# Replacements in a minibinder against a Pseudomonas S24-family peptidase domain

A tryptophan on a beta strand is the most distinctive residue of this site on the Pseudomonas peptidase S24/S26A/S26B/S26C domain-containing protein. Hydrophobic side chains lie near it, with polar and charged ones around them. All structures here are computed, and every verdict on binding comes from prediction, not measurement.

Target sequence: MHALRLIGRALQTSPTRIVVPYFGLIHCGFPSPAEDYVLAELSLDELIILNPPATFMLRAAGNSMRDVNINAGDIVIVDKSRSAKHNNIVIAVYQGDFVCKRLVIDRHNNRIILQAENPDYPSIVVEDRDQLEIWGVVTWTAHCHLDTP

Starting binder, 91 residues: GPEERRRANKRRLEDLLTESYRARFALVEAMGRGESPEAIRGALAENREREEIARDFFERNLRDDPEARGKVERAGDTALDAAEEVRRYLQ

Predicted structure:
Amino acid sequence: MHALRLIGRALQTSPTRIVVPYFGLIHCGFPSPAEDYVLAELSLDELIILNPPATFMLRAAGNSMRDVNINAGDIVIVDKSRSAKHNNIVIAVYQGDFVCKRLVIDRHNNRIILQAENPDYPSIVVEDRDQLEIWGVVTWTAHCHLDTP
Amino acid sequence: GPEERRRANKRRLEDLLTESYRARFALVEAMGRGESPEAIRGALAENREREEIARDFFERNLRDDPEARGKVERAGDTALDAAEEVRRYLQ
């Protein structure tokens, strides 16, 4: 069930601003206009780390969230300052396990589900809400397409 | 009876593992806030202690339960990951 490893922490401040050119939209699968001009500069830190003291990185170690493009080896960005809402992907502790699941608040049946996004993995119906502790909300993932983890 | 004791042991282990994860989160958060090396070493010690308490309870009371074993091993792995991060942080 648990598919996460702690790999890093966000600092309160970044000591160096790093920016790269940002070229906007590309078209995958169809020919696109030859548009290679720099449209802006983009700092990855500023894009994905909105609250550095509350932002953490984990590495996914399993496939229970595959259908939302979180694969084993991916970096998962978590914001602990956000209040979790229905349909957020959350990092939580439930019944002594540290999990990454979609939070489904089913008001019709008055239940909370920690939903896997892979049909090969069970979802968890939360029966003891006192045991559910949401640590943070997943905001971004980073997937490396090279032959390294 | 025996079923009630097994259920109570499972709930106790779950609580101990939750405390172990809380210690881990506290350690990671302290590093994120830039707390002193002394504070970080203290949080690291708490991280180790909480993991050991949960593991010791498992070994004494639930060692033949594969679900419980999996939970303890996963928690131990995250405790080791956090300790490695501290080592890099303090260098």

The binder lays helix 1 across the site, with Tyr21 and Phe25 over the target's Val93, Phe98 and Trp135, while helix 3 reaches the target's Asp97. Each variant makes replacements in the parent, the best binder so far, and succeeds it only if predicted to be better.

## 1. E14M and G32W

In helix 1, Glu14 touches the target's Gln95 and hydrogen-bonds to Gln131, while Gly32 grazes target residues 9 to 11. This form is predicted to perform worse than the parent. Trp32 reaches the target's Leu11, Thr55 and Phe56, but Met14 loses Gln131. The added surface may not repay that loss.

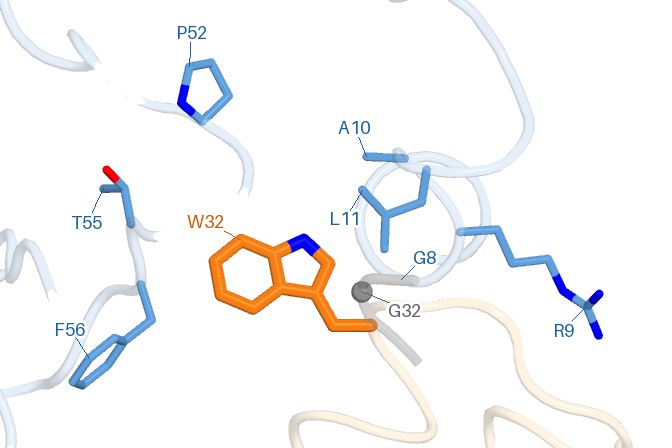
G32W near the target's Leu11, Thr55 and Phe56, with the old side chain gray, the new one orange and target residues blue. Here and below, any dashes link polar atoms that lie close in one sampled model; the discussion ignores those that don't recur across predictions.

## 2. F25W and Y89D

Phe25 rests against the target's Val93, Phe98 and Trp135; Tyr89, in helix 3, has no lasting contact. Predicted affinity is lower than the parent's. Trp25 keeps those partners and adds Glu133, while Asp89 stays clear. The larger ring may fit less comfortably, though the replacements cannot be separated.

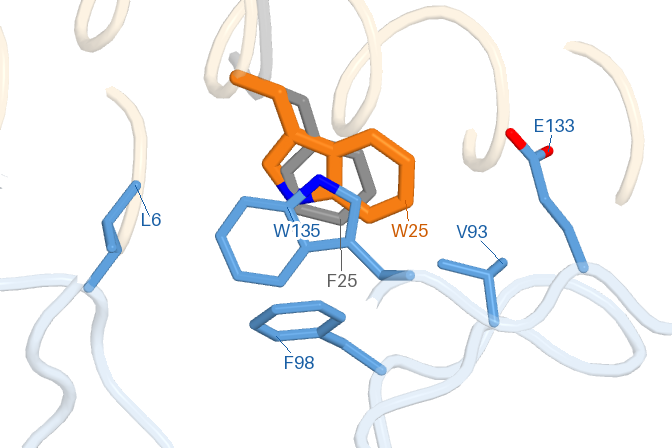
F25W beside the target's Val93, Phe98, Glu133 and Trp135.

## 3. E14W and T18R

Glu14 meets the target's Gln95 and Gln131, and Thr18, a turn along, touches Val93. The pair is a predicted gain for binding and becomes the parent. Trp14 lies against both glutamines, and Arg18 keeps Val93 while hydrogen-bonding to the target's Asp130 backbone. The binder's Asp15 now bonds to Gln131, and its Lys71 forms a salt bridge with Asp97. A broad ring and a long, positive side chain plausibly suit this polar, acidic edge.

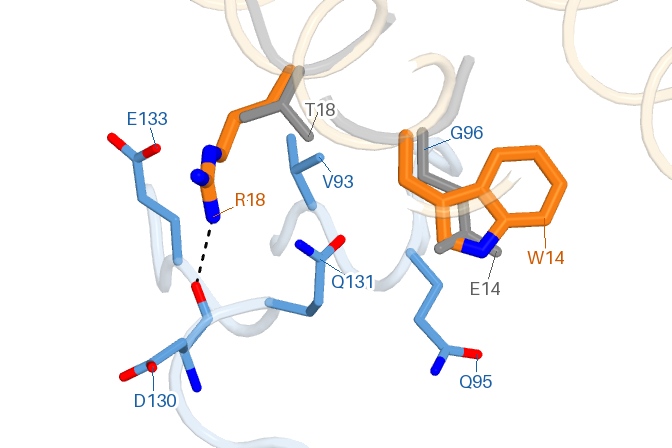
E14W and T18R with the target's Val93, Gln95, Asp130 and Gln131.

## 4. K71R and E85P

In helix 3, Lys71 bonds to the target's Gln95 backbone and pairs with Asp97; Glu85 brushes Leu6 and Ile7. The variant's modelled hold on the target is weaker. Arg71 reproduces the lysine's contacts, so suspicion falls on Pro85, which makes none and may distort the helix.

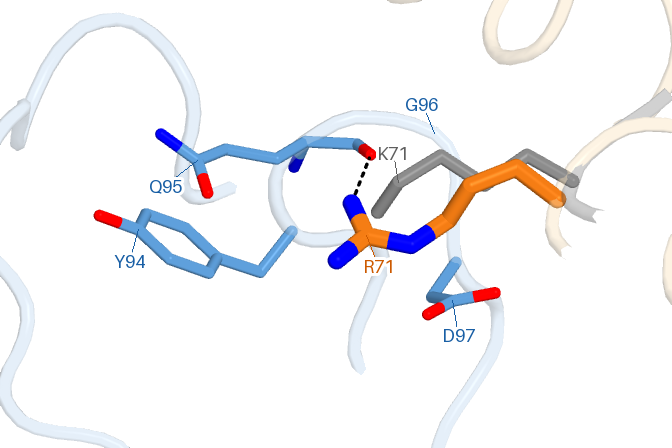
K71R beside the target's Gln95 and Asp97.

## 5. L17S and G32Q

Leu17 covers the target's Gly96, and Gly32 just reaches Gln12. This is likely a far poorer binder than the parent. The binder sits differently, with Gln32 touching the target's Phe56 and bonding to the Thr55 backbone. Ser17 still meets Gly96 but probably covers it less well.

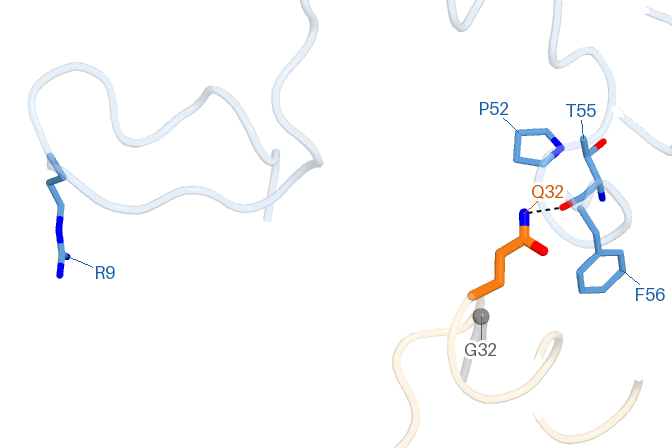
G32Q near the target's Thr55 and Phe56.

## 6. P2A and W14D

Pro2, at the start of helix 1, is away from the interface, while Trp14 spans the target's Gln95 and Gln131. The pair greatly weakens the predicted interaction. Ala2 touches nothing, Asp14 keeps only Gln95, and the binder's Lys71 loses Asp97. Trading a large ring for a short acid near an acidic surface is the likely cause.

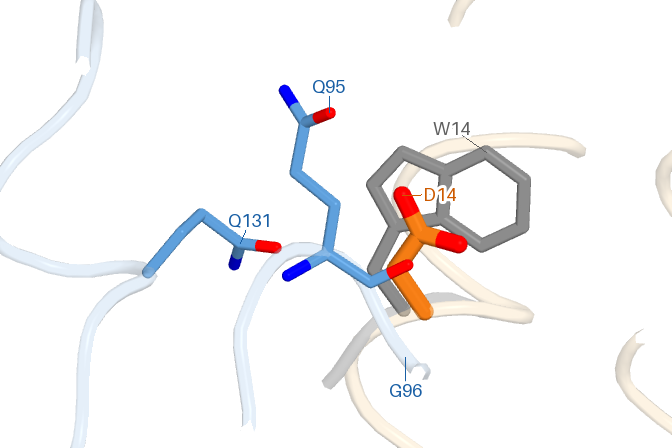
W14D with the target's Gln95, Gly96 and Gln131.

## 7. D15N and R18Y

Asp15 bonds to the target's Gln131, and Arg18 to the Asp130 backbone while touching Val93. This form performs far worse than the parent in prediction. Asn15 keeps its bond; Tyr18 keeps Val93 but bonds to Glu133 instead. Losing the arginine's charge and backbone bond may be the larger cost.

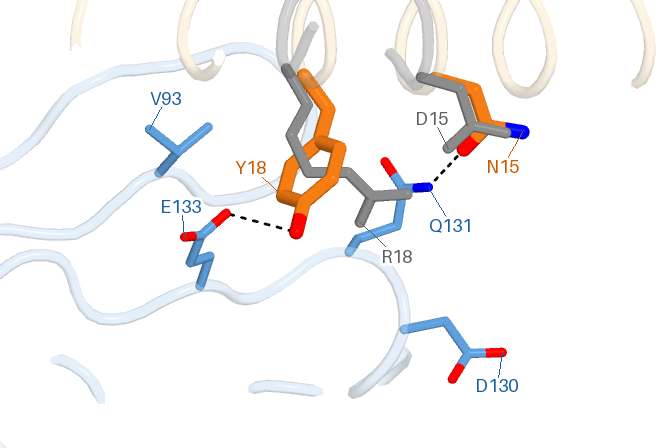
R18Y and D15N with the target's Val93, Asp130, Gln131 and Glu133.

## 8. L17A and R18F

Leu17 lies over the target's Gly96, and Arg18 spans Val93 and Asp130. Expected affinity is far lower. The binder cannot be placed reliably, so there are no new contacts to interpret. Shrinking one side chain and stripping its neighbor's charge could both contribute.

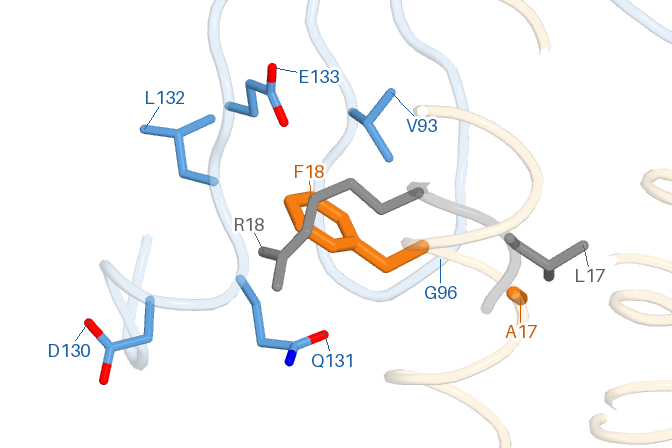
R18F and L17A near the target's Val93, Gly96 and Asp130.

## 9. F25Y and K71T

Phe25 sits on the target's hydrophobic patch, and Lys71 holds Gln95 and Asp97. The pair is a predicted loss for binding. The binder repositions: Tyr25 keeps Trp135 but leaves Val93 and Phe98 for Phe56 and Lys80, and Thr71 touches only Gly96. Lys71's salt bridge disappears, as does the one from binder Glu29 to target Lys80, plausibly loosening both helices.

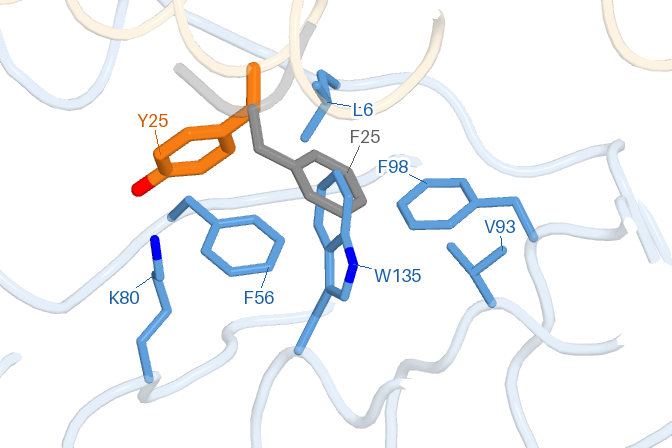
F25Y among the target's Phe56, Lys80, Phe98 and Trp135.

## 10. Y21M and F25Y

Tyr21 contacts the target's Val93, Asp97 and Phe98, beside Phe25 on the same patch. The computed hold is much weaker. Met21 gives up Phe98 and picks up Gly96, while Tyr25 keeps the phenylalanine's partners. Losing the ring at 21 may compound the cost of a hydroxyl in nonpolar surroundings.

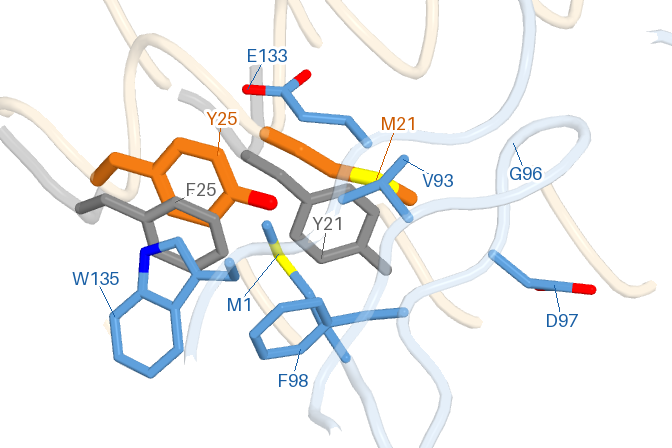
Y21M and F25Y with the target's Val93, Asp97, Phe98 and Trp135.

## 11. R24I and E29L

In helix 1, Arg24 skims the target's Arg5 and Leu6, and Glu29 pairs with Lys80. This binder is likely on par with the parent, which stays. Ile24 only grazes Leu6, and Leu29 touches Lys80 without a charge pair. That salt bridge seems dispensable, unless removing Arg24 offsets its loss.

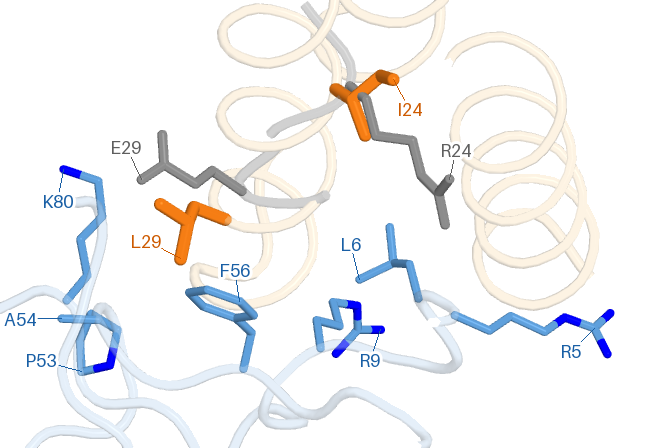
E29L and R24I near the target's Arg5, Leu6 and Lys80.

## 12. L17V and E85N

Leu17 rests on the target's Gly96, and Glu85 lightly meets Leu6 and Ile7. The pair weakens the modelled interaction. Val17 still touches Gly96, and Asn85 brushes Leu6. The contacts explain little, though both new residues favor helices less than the old ones.

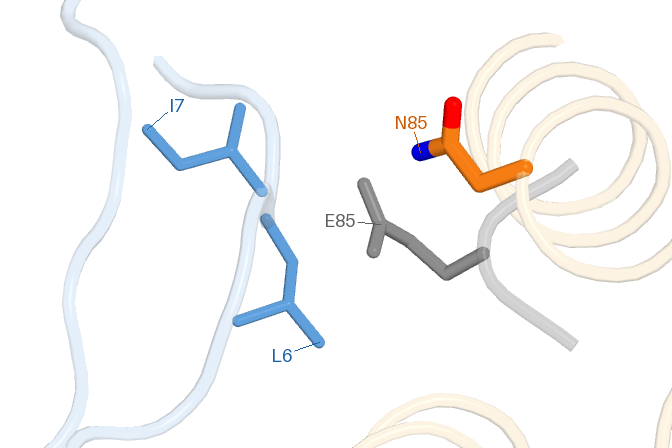
E85N near the target's Leu6 and Ile7.

## 13. F25K and E29I

Phe25 covers the target's Val93, Phe98 and Trp135, and Glu29 pairs with Lys80. This form is predicted to do worse than the parent. The binder moves, Lys25 keeps only Trp135, and Ile29 loses touch. Since variant 11 tolerates an uncharged residue 29, the missing ring is the likelier cause.

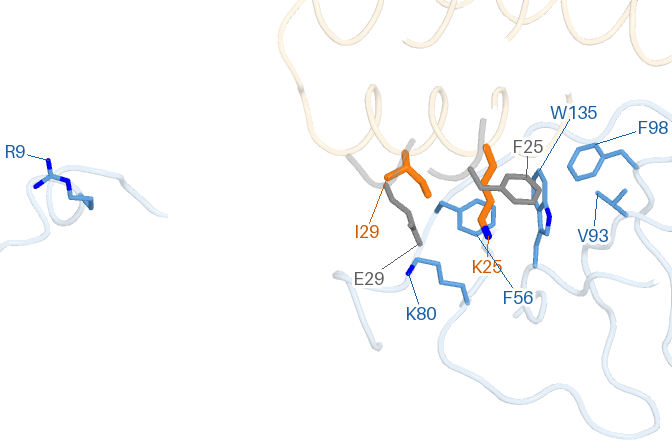
F25K and E29I with the target's Lys80, Val93, Phe98 and Trp135.

## 14. L17F and R22K

Leu17 contacts the target's Gly96, and Arg22 forms a salt bridge with Glu133. Computed affinity is far below the parent's. Phe17 stays on Gly96, and Lys22 keeps the bridge and reaches Trp135, but the binder's Phe25 loses Val93 and Phe98. Extra bulk at 17 may lift the helix from the patch.

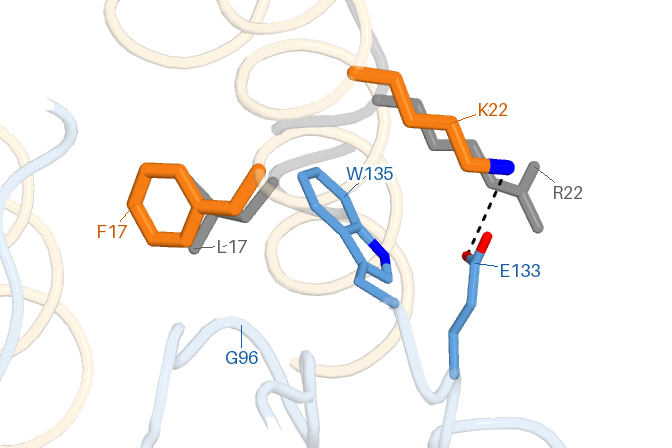
R22K and L17F with the target's Gly96, Glu133 and Trp135.

## 15. W14S and R74N

Trp14 lies against the target's Gln95 and Gln131; Arg74, in helix 3, pairs with Asp97. These replacements are an expected loss for binding. Ser14 bonds to the Gln95 backbone but loses Gln131, and Asn74 touches the target's His2 instead of Asp97. The new bond apparently cannot make up for a ring and a salt bridge.

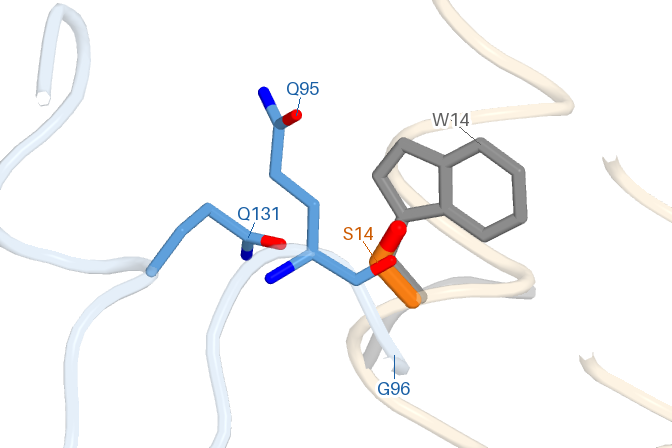
W14S beside the target's Gln95, Gly96 and Gln131.

## 16. R24F and N61H

Arg24 skims the target's Arg5 and Leu6, while Asn61, in helix 2, is off the interface. The modelled hold is stronger, and this variant becomes the parent. Phe24 settles against Leu6, as does the binder's Glu85, and Phe25 trades the target's Val93 for Ile91. His61 makes no contact, so Phe24 is the likelier contributor. It seems to cover Leu6 better than the isoleucine of variant 11, which also removes the positive charge.

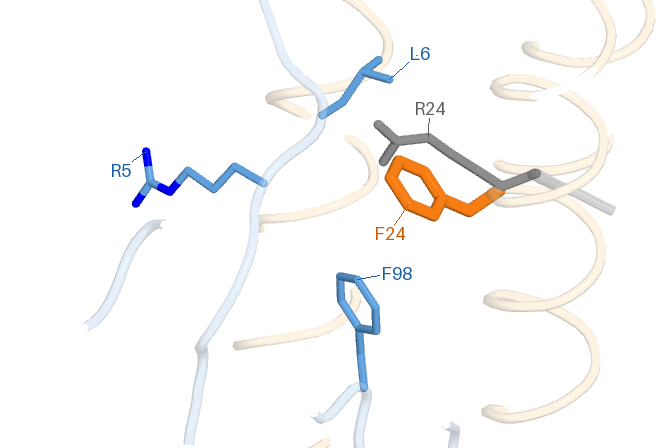
R24F near the target's Arg5, Leu6 and Phe98.

## 17. R18L and R74I

Arg18 touches the target's Val93 and Glu133 and bonds to the Asp130 backbone; Arg74 meets Met1, His2 and Asp97. This is likely a poorer binder than the parent. Leu18 keeps the packing without the bond, and Ile74 loses the salt bridge. Hydrocarbon alone probably serves these acidic regions poorly.

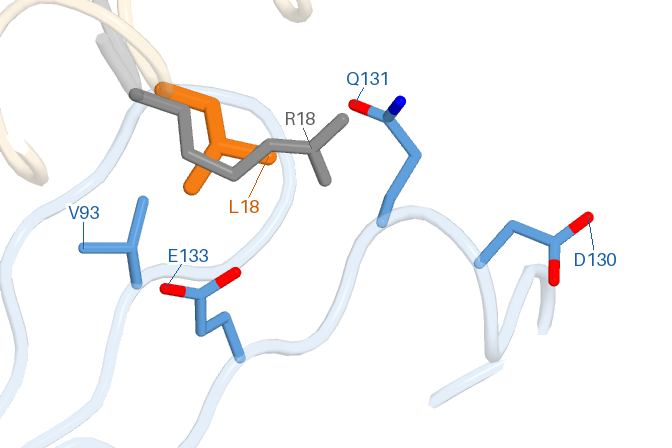
R18L with the target's Val93, Asp130 and Glu133.

## 18. F25E and A82G

Phe25 lies against the target's Ile91, Phe98 and Trp135, and Ala82, in helix 3, grazes Leu6. The pair sharply weakens the predicted interaction. Glu25 pairs with Lys80 and bonds to Trp135, but abandons Ile91 and Phe98 and sits near the like-charged Glu133. The polar gains probably cannot replace hydrophobic burial, and Gly82, now out of contact, may loosen its helix.

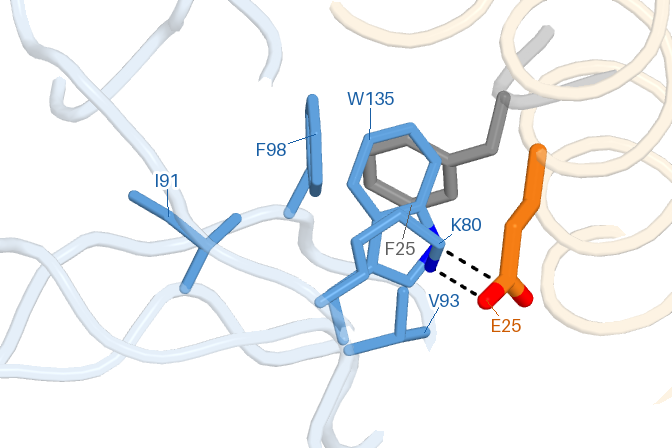
F25E among the target's Lys80, Ile91, Phe98 and Trp135.

## 19. F25Y and Y89F

Phe25 contacts the target's Ile91, Phe98 and Trp135, and Tyr89 now touches Arg9. This form performs worse than the parent in prediction. Tyr25 trades Ile91 for Val93, Phe89 loses Arg9, and the binder's Glu29 loses its bond to Trp135. Either replacement could be responsible, but every variant with Tyr25 falls short.

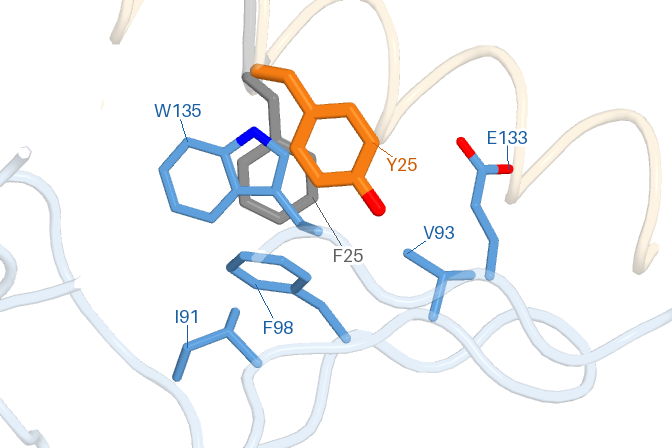
F25Y with the target's Ile91, Val93, Phe98 and Trp135.

## The resulting design

Variant 16 is the best overall, carrying E14W, T18R, R24F and N61H. It is predicted to bind far better than the starting design, with a confidently modelled interface.

Final binder: GPEERRRANKRRLWDLLRESYRAFFALVEAMGRGESPEAIRGALAENREREEIARDFFERHLRDDPEARGKVERAGDTALDAAEEVRRYLQ

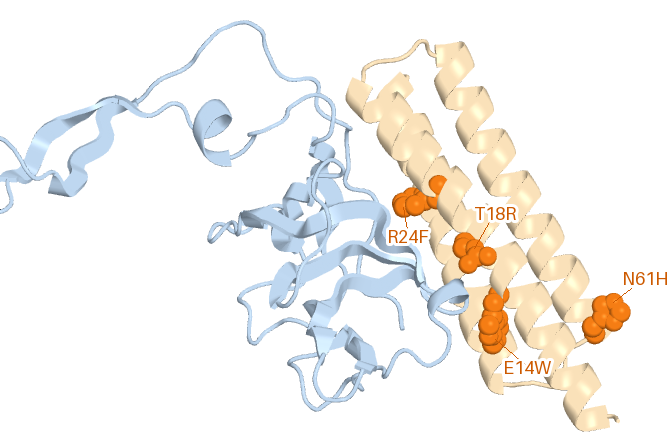
The whole final complex, target pale blue and binder pale orange, with side chains that differ from the start as orange spheres.

## What the target wants

Replacements come in pairs, so preferences at single positions are inferences. At the center, the predictions favor aromatic binder residues: Tyr21 over the target's Val93 and Phe98, Phe25 against Ile91, Phe98 and Trp135, and Phe24 on Leu6. Variants with a larger, hydroxylated or charged residue 25 all fare worse, as do those with a smaller or larger substitute for Leu17 over the target's Gly96.

At the edges, the predictions favor Trp14 across the target's glutamines and positive side chains facing its acidic regions: Arg18 at the Asp130 backbone, Arg22 at Glu133, and Lys71 and Arg74 at Asp97. The binder's Glu29 appears more negotiable. The predictions argue against small residues at 14, uncharged ones at 18, proline or glycine within helix 3, and new peripheral contacts bought at the expense of central packing.